The target is a UspA domain-containing protein.

Target sequence: MKILAAVDGSSYTKRMLGYLTAHAEWLVAGHDITVLTVSAPVPPRAAAALDRDTIQSYYEDEAEKVFKPIRAFFAKQGVNATFVRKTGHAAEVIGKTAEAGKFDLLMLGSHGHGALTGMVMGSITTKVLASCRTPALLIR

Starting minibinder sequence: MDKMSRFLLRFLEPAREAFENGTAGKEYILEVKLREGTVISTGESLEVMERKIKARIEKVKAAQ

Co-folded model of the target and the binder:
């Protein structure tokens, strides 16, 4: 399958990695994995005050903070994954990327109140699930 | 059998092992929302999960 994993630097990424560490052989093995992170755009006034190279370095650095532990995990597992950074409104970019790339599965994290069921979903995840028809795997 | 059905069967195998080992649902809950809106969750009983997956497999076969 083609799998899109939407990640950020939050505790949801840590939970996803924890689960993948325990269950990599059935979840990621033999699949085409793309890891996506989406940065909010720099506000226009701040963008006007900074040069283009400074802004690009900022986006690259922020994305690499998110990707670094995931790259290490996939390298250890022998999994070849594609890493993609995009800029925009996270729910829209995630949904559009999943549909346009014809992904079979979208992996998302969700918010948790504890170790049991009844977890409240994050606003980004809720918006993606409402607008995107790509099948979604939630890890909570 | 389609790609998603094969994935769901693989998803079930680790879930069954977790139930047998007493680790089911302790650290993680996985939910798969399918295109038609059906949700399959490790927070459900293994029997419910198996029933939903088998129903999808039969539905996909009938649509061919």
């Amino acid at each position: 399958m083609k799998i899109l994993a939407a990640v950020d630097g939050s505790s949801y990424t840590k939970r996803m990695l924890g689960y993948l560490t325990a269950h990599a052989e059935w979840l990621v093995a033999g699949h085409d994995i793309t890891v996506l992170t989406v940065s909010a755009p720099v506000p226009p006034r701040a963008a006007a005050a900074l040069d283009r190279d400074t802004i690009q370095s900022y986006y690259e650095d922020e994305a690499e903070k998110v990707f670094k532990p995931i790259r290490a995990f996939f390298a250890k597992q022998g999994v070849n994954a594609t890493f993609v950074r995009k800029t925009g409104h996270a729910a829209e970019v995630i949904g559009k990327t999943a549909e346009a790339g014809k992904f079979d599965l979208l992996m998302l994290g969700s918010h948790g109140h504890g170790a049991l069921t009844g977890m409240v979903m994050g606003s980004i995840t809720t918006k993606v699930l409402a607008s995107c028809r790509t099948p979604a795997l939630l890890i909570r | 059998m389609d790609k998603m059905s094969r994935f769901l069967l693989r998803f079930l195998e680790p879930a069954r092992e977790a139930f047998e080992n007493g680790t089911a649902g302790k650290e993680y809950i996985l939910e798969v929302k399918l295109r038609e809106g059906t949700v399959i969750s490790t927070g459900e009983s293994l029997e419910v999960m198996e029933r939903k997956i088998k129903a999808r497999i039969e539905k996909v076969k009938a649509a061919q």

All structures and binding changes here are computed predictions, not laboratory measurements.

With the starting binder as parent, what do p.Phe7Tyr, p.Val32Asp and p.Arg35Leu do together?

Prediction: Modelled binding weakens greatly. In the parent, Phe7 rests against target Met1, Trp26 and Leu105, Val32 grazes target Ala136 and Leu137, and Arg35 lies against target Arg133 and Pro135. The variant cannot be placed reliably, so its contacts cannot single out a cause.

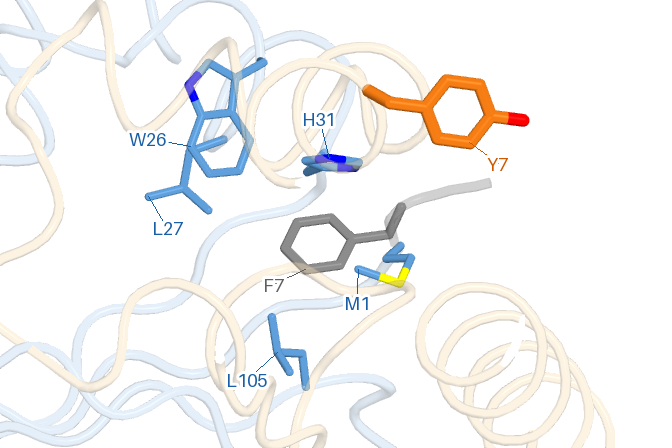
The p.Phe7Tyr substitution overlaid on the parent's pose, old side chain gray and new orange, with target Met1, Trp26 and Leu105 among the blue residues. In every panel, a dashed line is a polar contact in that particular model; the description keeps to bonds found in a majority of the models.

What if p.Glu31Asp shortens an acidic side chain in the binder's first strand?

Prediction: Binding is expected to strengthen, and this variant becomes the parent. Asp31 keeps the backbone hydrogen bond to target Leu138 and the salt bridge to target Arg140. It also packs against Leu138, while binder Ile29 settles against Arg140, suggesting that the shorter acid allows a closer fit.

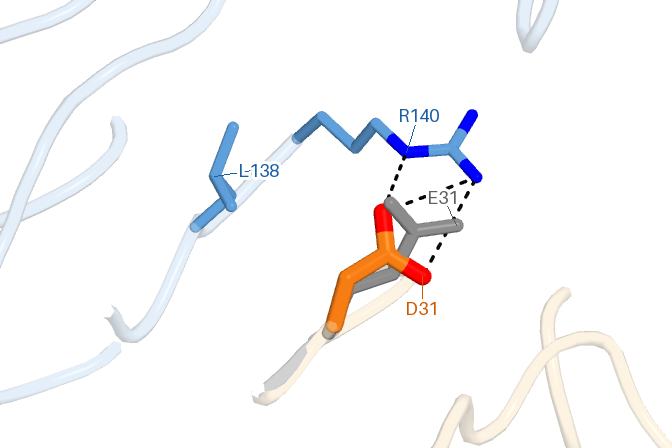
The p.Glu31Asp substitution beside target Leu138 and Arg140.

Next door, how does p.Leu30Gln fare?

Prediction: It weakens computed binding sharply, leaving no dependable placement. Binder Leu30 sits against target Tyr19, Leu137 and Ile139, a hydrophobic patch that probably offers glutamine's amide little in exchange for shedding water.

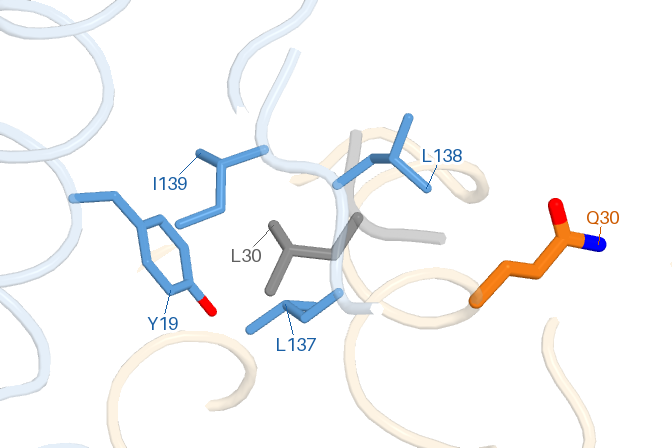
The p.Leu30Gln substitution overlaid on the parent's pose, near target Tyr19, Leu137 and Ile139.

What follows from three aromatic substitutions, p.Arg10Trp, p.Ile29Trp and p.Lys33Tyr?

Prediction: Binding is predicted to weaken greatly. Binder positions 10 and 29 keep their respective contacts with target Trp26 and Arg140. Tyr33 trades lysine's hydrogen bond to the target Leu129 backbone for packing against Leu129 and Leu138. Elsewhere, binder Tyr28 loses its hydrogen bond to target Tyr19. Added bulk may shift the binder, but no substitution is isolated.

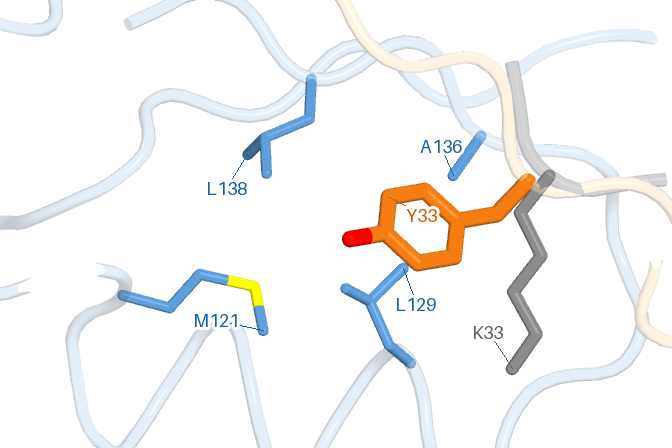
The p.Lys33Tyr substitution among target Met121, Leu129, Ala136 and Leu138.

How does the binder respond to p.Leu30Phe?

Prediction: Modelled binding weakens. The ring reaches the same target residues as leucine, Tyr19, Leu137 and Ile139, but binder Glu27 loses its hydrogen bond to target Arg15, and binder Tyr28 parts from target Tyr19. The larger side chain may displace this neighbouring loop.

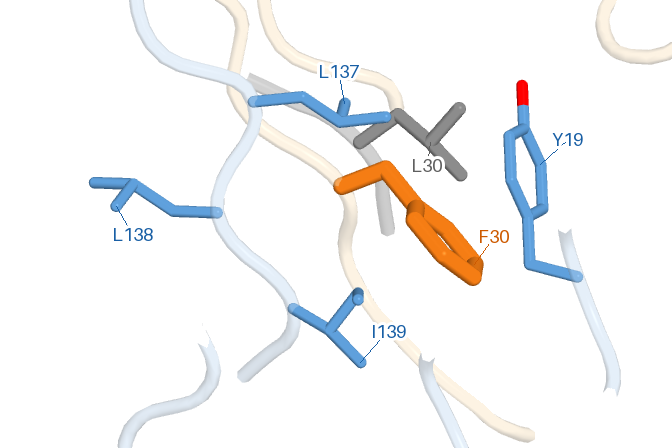
The p.Leu30Phe substitution beside target Tyr19, Leu137 and Ile139.

What about p.Phe7Trp, p.Asp31Ser and p.Val32Ala?

Prediction: Together they weaken predicted binding severely, and the variant's position is uncertain. Tryptophan may be too large for Phe7's place against target Met1, Trp26, Leu27 and Leu105, and serine cannot form a salt bridge with target Arg140. Binder Val32 has little contact to lose.

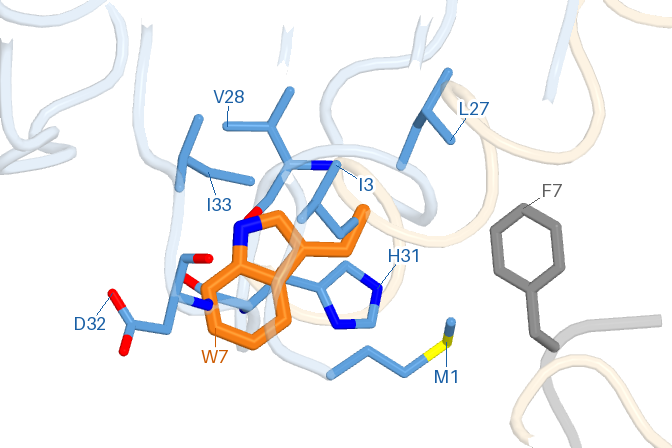
The p.Phe7Trp substitution overlaid on the parent's pose, near target Met1, Leu27 and His31.

Where do p.Arg10Lys, p.Glu27Gly and p.Ala55Glu lead?

Prediction: This combination is expected to weaken binding. Lys10 still lies against target Trp26, but binder position 27 loses its backbone hydrogen bond to target Arg15, and binder Tyr28 its bond to target Tyr19. Position 55, in the binder's second helix, makes no lasting target contact before or after.

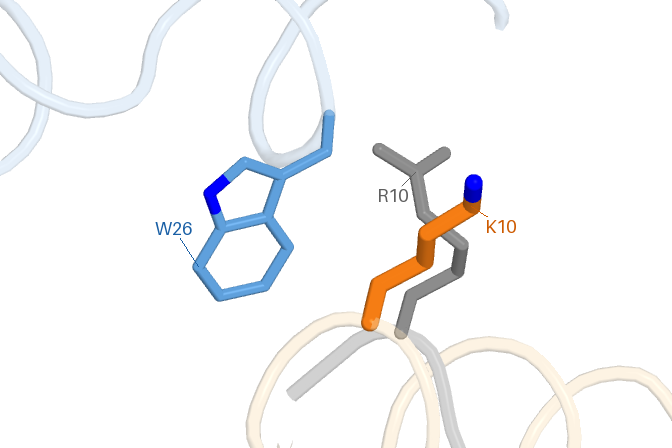
The p.Arg10Lys substitution beside target Trp26.

And if p.Arg10Lys comes with p.Asp31Leu and p.Arg35Ala?

Prediction: Computed binding weakens. Lys10 stays on target Trp26, and Leu31 keeps the backbone bond to target Leu138 but gives up the salt bridge to Arg140. Ala35 removes a positive charge near target Arg133, yet hardly reaches that residue or Pro135. Either loss could contribute, as could the binder loop's lost bonds to target Arg15 and Tyr19.

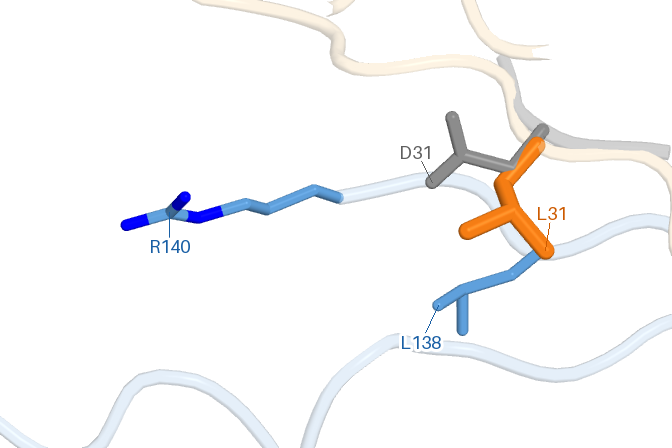
The p.Asp31Leu substitution beside target Leu138 and Arg140.

What happens with p.Arg10Lys, p.Pro14Lys and p.Glu27Gly?

Prediction: Binding is predicted to strengthen greatly, and all three pass into the new parent. Lys10 and Lys14 both retain packing against target Trp26, and Lys14 adds a salt bridge to target Glu25. Gly27 keeps the backbone bond to target Arg15, with which binder Tyr28 now also bonds.

Replacing proline may steady the first helix too. Lys14 is a plausible cause, since its companions also appear in a variant with weaker modelled binding, but p.Ala55Glu clouds that comparison.

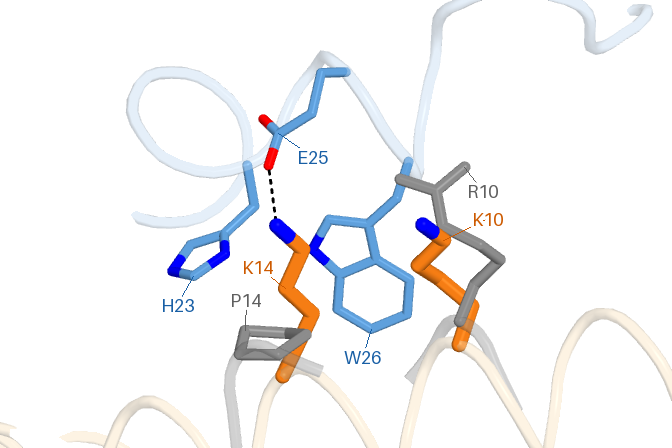
The p.Pro14Lys and p.Arg10Lys substitutions near target His23, Glu25 and Trp26.

How do p.Ala15Ile, p.Gly25Asp and p.Lys26Glu affect this parent?

Prediction: Modelled binding hardly changes, and the parent stays. Binder Ile15 only brushes target Tyr19, while the two loop positions make no persistent target contact, which may explain why their new charges matter little.

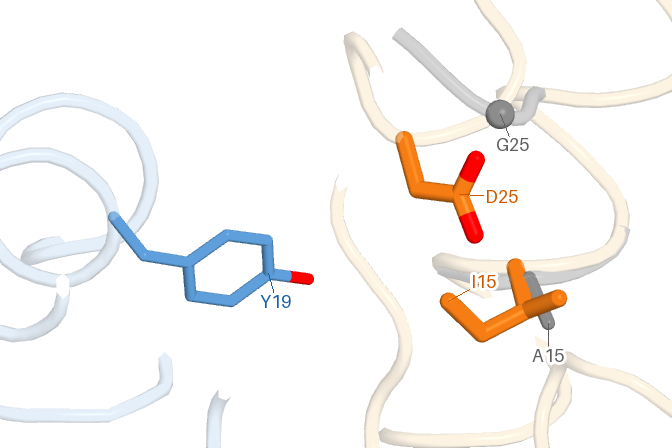
The p.Gly25Asp and p.Ala15Ile substitutions with target Tyr19, the parent overlaid on the variant's pose.

What comes of p.Lys10Met, p.Lys33Tyr and p.Arg35Lys?

Prediction: Expected binding stays about level, so none is kept. Met10 maintains contact with target Trp26, and Lys35 retains target Arg133 but loses Pro135. Tyr33 again swaps a hydrogen bond for packing against target Leu129 and Leu138, preserving the backbone bond to Ala136. Tyrosine can therefore be accommodated here, at least in this company.

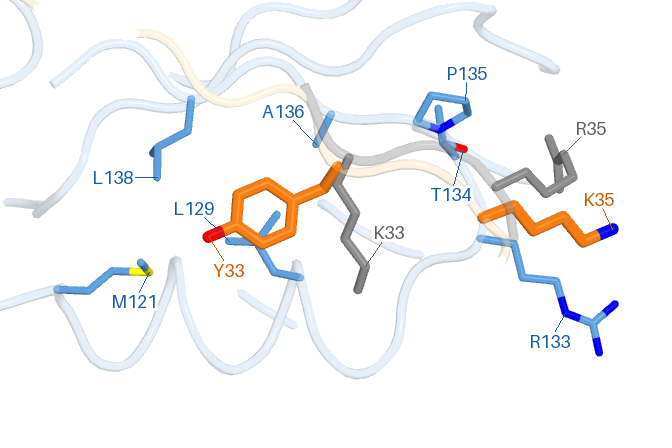
The p.Lys33Tyr and p.Arg35Lys substitutions near target Leu129, Arg133, Pro135 and Leu138.

What is the effect of p.Phe19His, p.Gly27Lys and p.Asp31Met?

Prediction: Computed binding is essentially unchanged, and the parent is retained. Binder His19 has no stable target contact, and Lys27 preserves the backbone bond to target Arg15. Met31 loses the salt bridge to target Arg140 but lies against Met119 and Leu138, hydrophobic contact that may compensate.

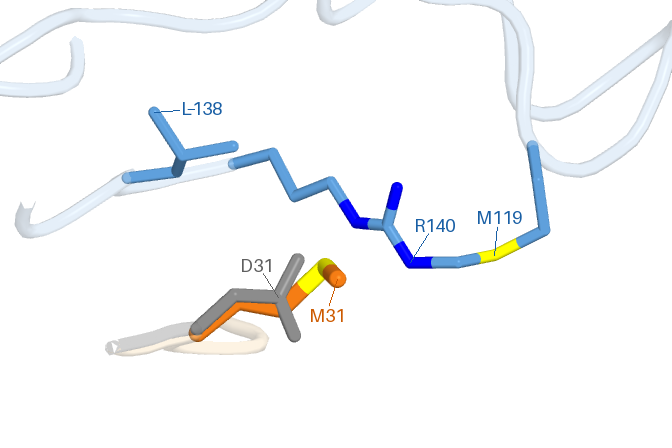
The p.Asp31Met substitution among target Met119, Leu138 and Arg140.

What does reversing a charge with p.Lys33Asp do?

Prediction: It is expected to weaken binding greatly. Lys33 hydrogen-bonds to the backbones of target Leu129 and Ala136, whereas Asp33 only skims them. Aspartate's short side chain cannot donate a hydrogen bond as lysine's does, which may loosen this end of the strand. The binder loop's bonds to target Arg15 and Tyr19 also disappear.

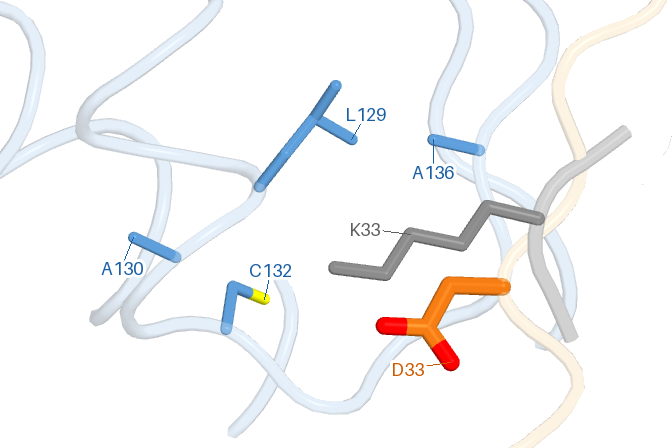
The p.Lys33Asp substitution near target Leu129, Ala130 and Ala136.

How does p.Phe7Tyr behave alone?

Prediction: Modelled binding weakens sharply. Tyr7 gains a hydrogen bond to the target Leu27 backbone and contact with target His31, but leaves Trp26. Binder Gly27 and Tyr28 lose their respective bonds to target Arg15 and Tyr19. Accommodating a hydroxyl at this largely nonpolar site apparently costs more than the new bond returns.

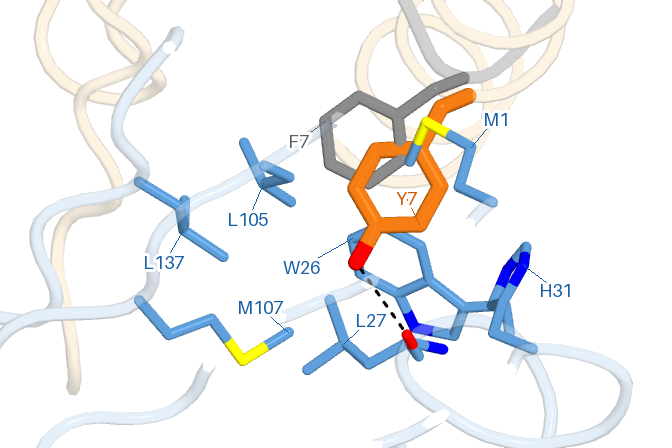
The p.Phe7Tyr substitution among target Met1, Trp26, Leu27, His31 and Leu105.

What should we expect from p.Lys10Arg, p.Glu36Asp and p.Arg56Glu?

Prediction: There is little change in computed binding, and the parent stands. Arginine and lysine both offer a long side chain to target Trp26, while binder positions 36 and 56 form no lasting target contacts.

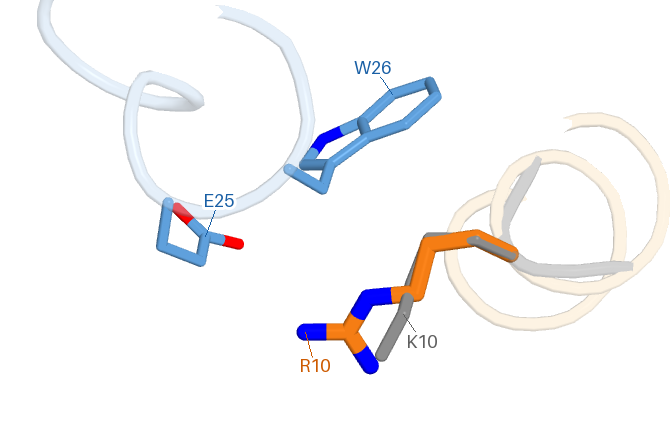
The p.Lys10Arg substitution beside target Glu25 and Trp26.

What if p.Asp31Glu restores the starting residue?

Prediction: The reversal weakens predicted binding. Glu31 retains the bond to target Leu138 and the salt bridge to Arg140, and packs against both. However, binder Ile29 loses its packing against Arg140, and the preceding loop loses hydrogen bonds. In both parents, the shorter acid seems to suit its neighbours better.

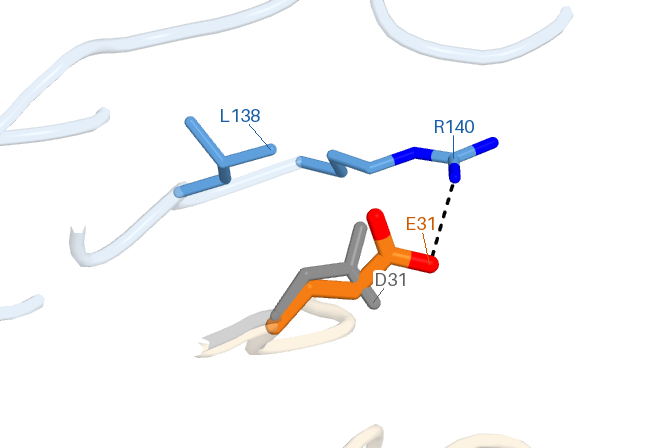
The p.Asp31Glu substitution beside target Leu138 and Arg140.

How do p.Phe7Tyr, p.Leu30Ala and p.Arg35Lys play out?

Prediction: Binding is computed to weaken greatly. Tyr7 keeps phenylalanine's partners this time, but Ala30 no longer reaches target Leu137 or Ile139, and Lys35 loses target Pro135. An underfilled hydrophobic patch is plausible, although p.Phe7Tyr alone already carries a large predicted penalty.

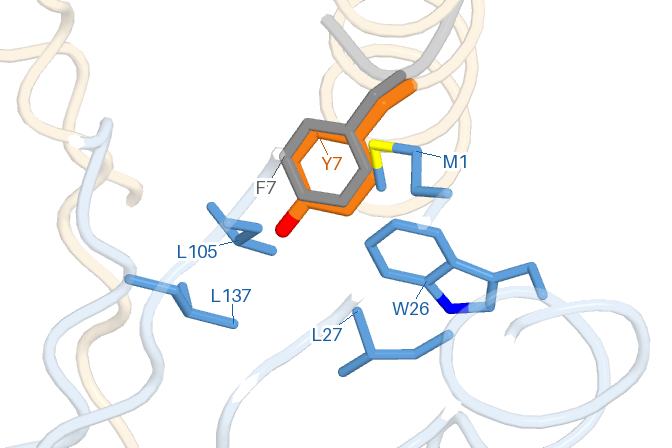
The p.Phe7Tyr substitution near target Met1, Trp26, Leu27 and Leu105.

What results from p.Asp31Leu, p.Arg35Lys and p.Ser41Val?

Prediction: These weaken modelled binding severely. Leu31 loses the salt bridge to target Arg140 without reaching Met119 as methionine does. Lys35 loses target Pro135, and Val41, in the binder's second strand, loses serine's faint contact with Arg140. Their individual shares remain unresolved.

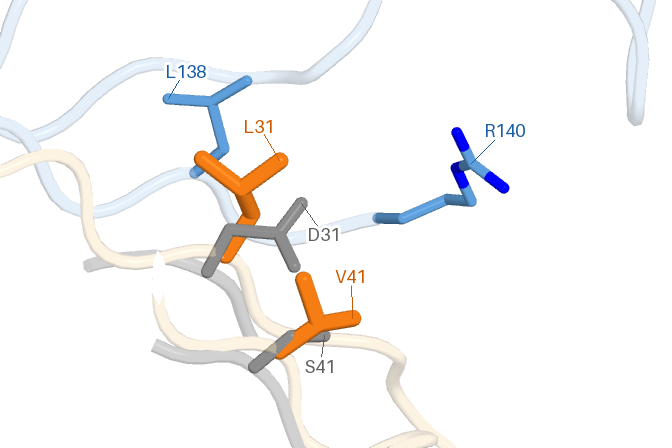
The p.Asp31Leu and p.Ser41Val substitutions with target Leu138 and Arg140.

The best design overall carries p.Arg10Lys, p.Pro14Lys, p.Glu27Gly and p.Glu31Asp, and is predicted to bind far more strongly than the start, with a confidently modelled interface.

Final sequence: MDKMSRFLLKFLEKAREAFENGTAGKGYILDVKLREGTVISTGESLEVMERKIKARIEKVKAAQ

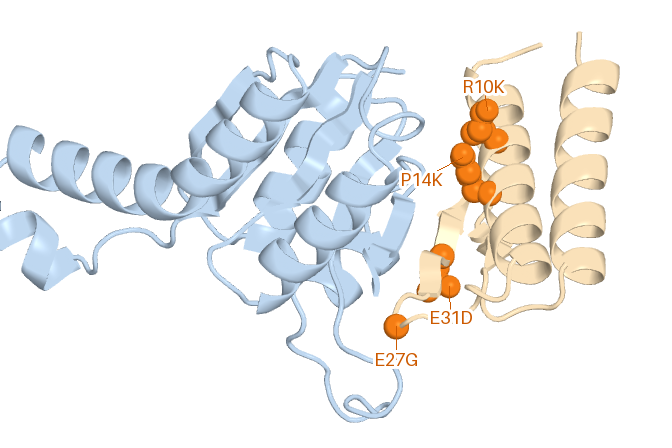
The final complex, target pale blue and binder pale orange, with side chains that differ from the start as orange spheres.

What, then, does this target want? The predictions favor a binder strand whose backbone at positions 29, 31 and 33 pairs with target Arg140, Leu138 and Ala136. Along it, they favor leucine at 30 for the hydrophobic patch, aspartate at 31 for Arg140, and lysine at 33 for the Leu129 backbone. Methionine at 31 and tyrosine at 33 are tolerated in certain combinations.

On the binder's first helix, they favor phenylalanine at 7, a long side chain at 10 against target Trp26, and probably lysine at 14 beside target Glu25. Binder Lys3, Met4, Phe11 and Tyr28 also make contacts, though no variant tests them.

The predictions argue against tyrosine and probably tryptophan at 7, polar or bulkier residues at 30, and aspartate at 33. They also favor preserving the hydrogen bonds from binder positions 27 and 28 to target Arg15 and Tyr19, whose loss repeatedly accompanies weaker modelled binding, even when the substitution lies elsewhere.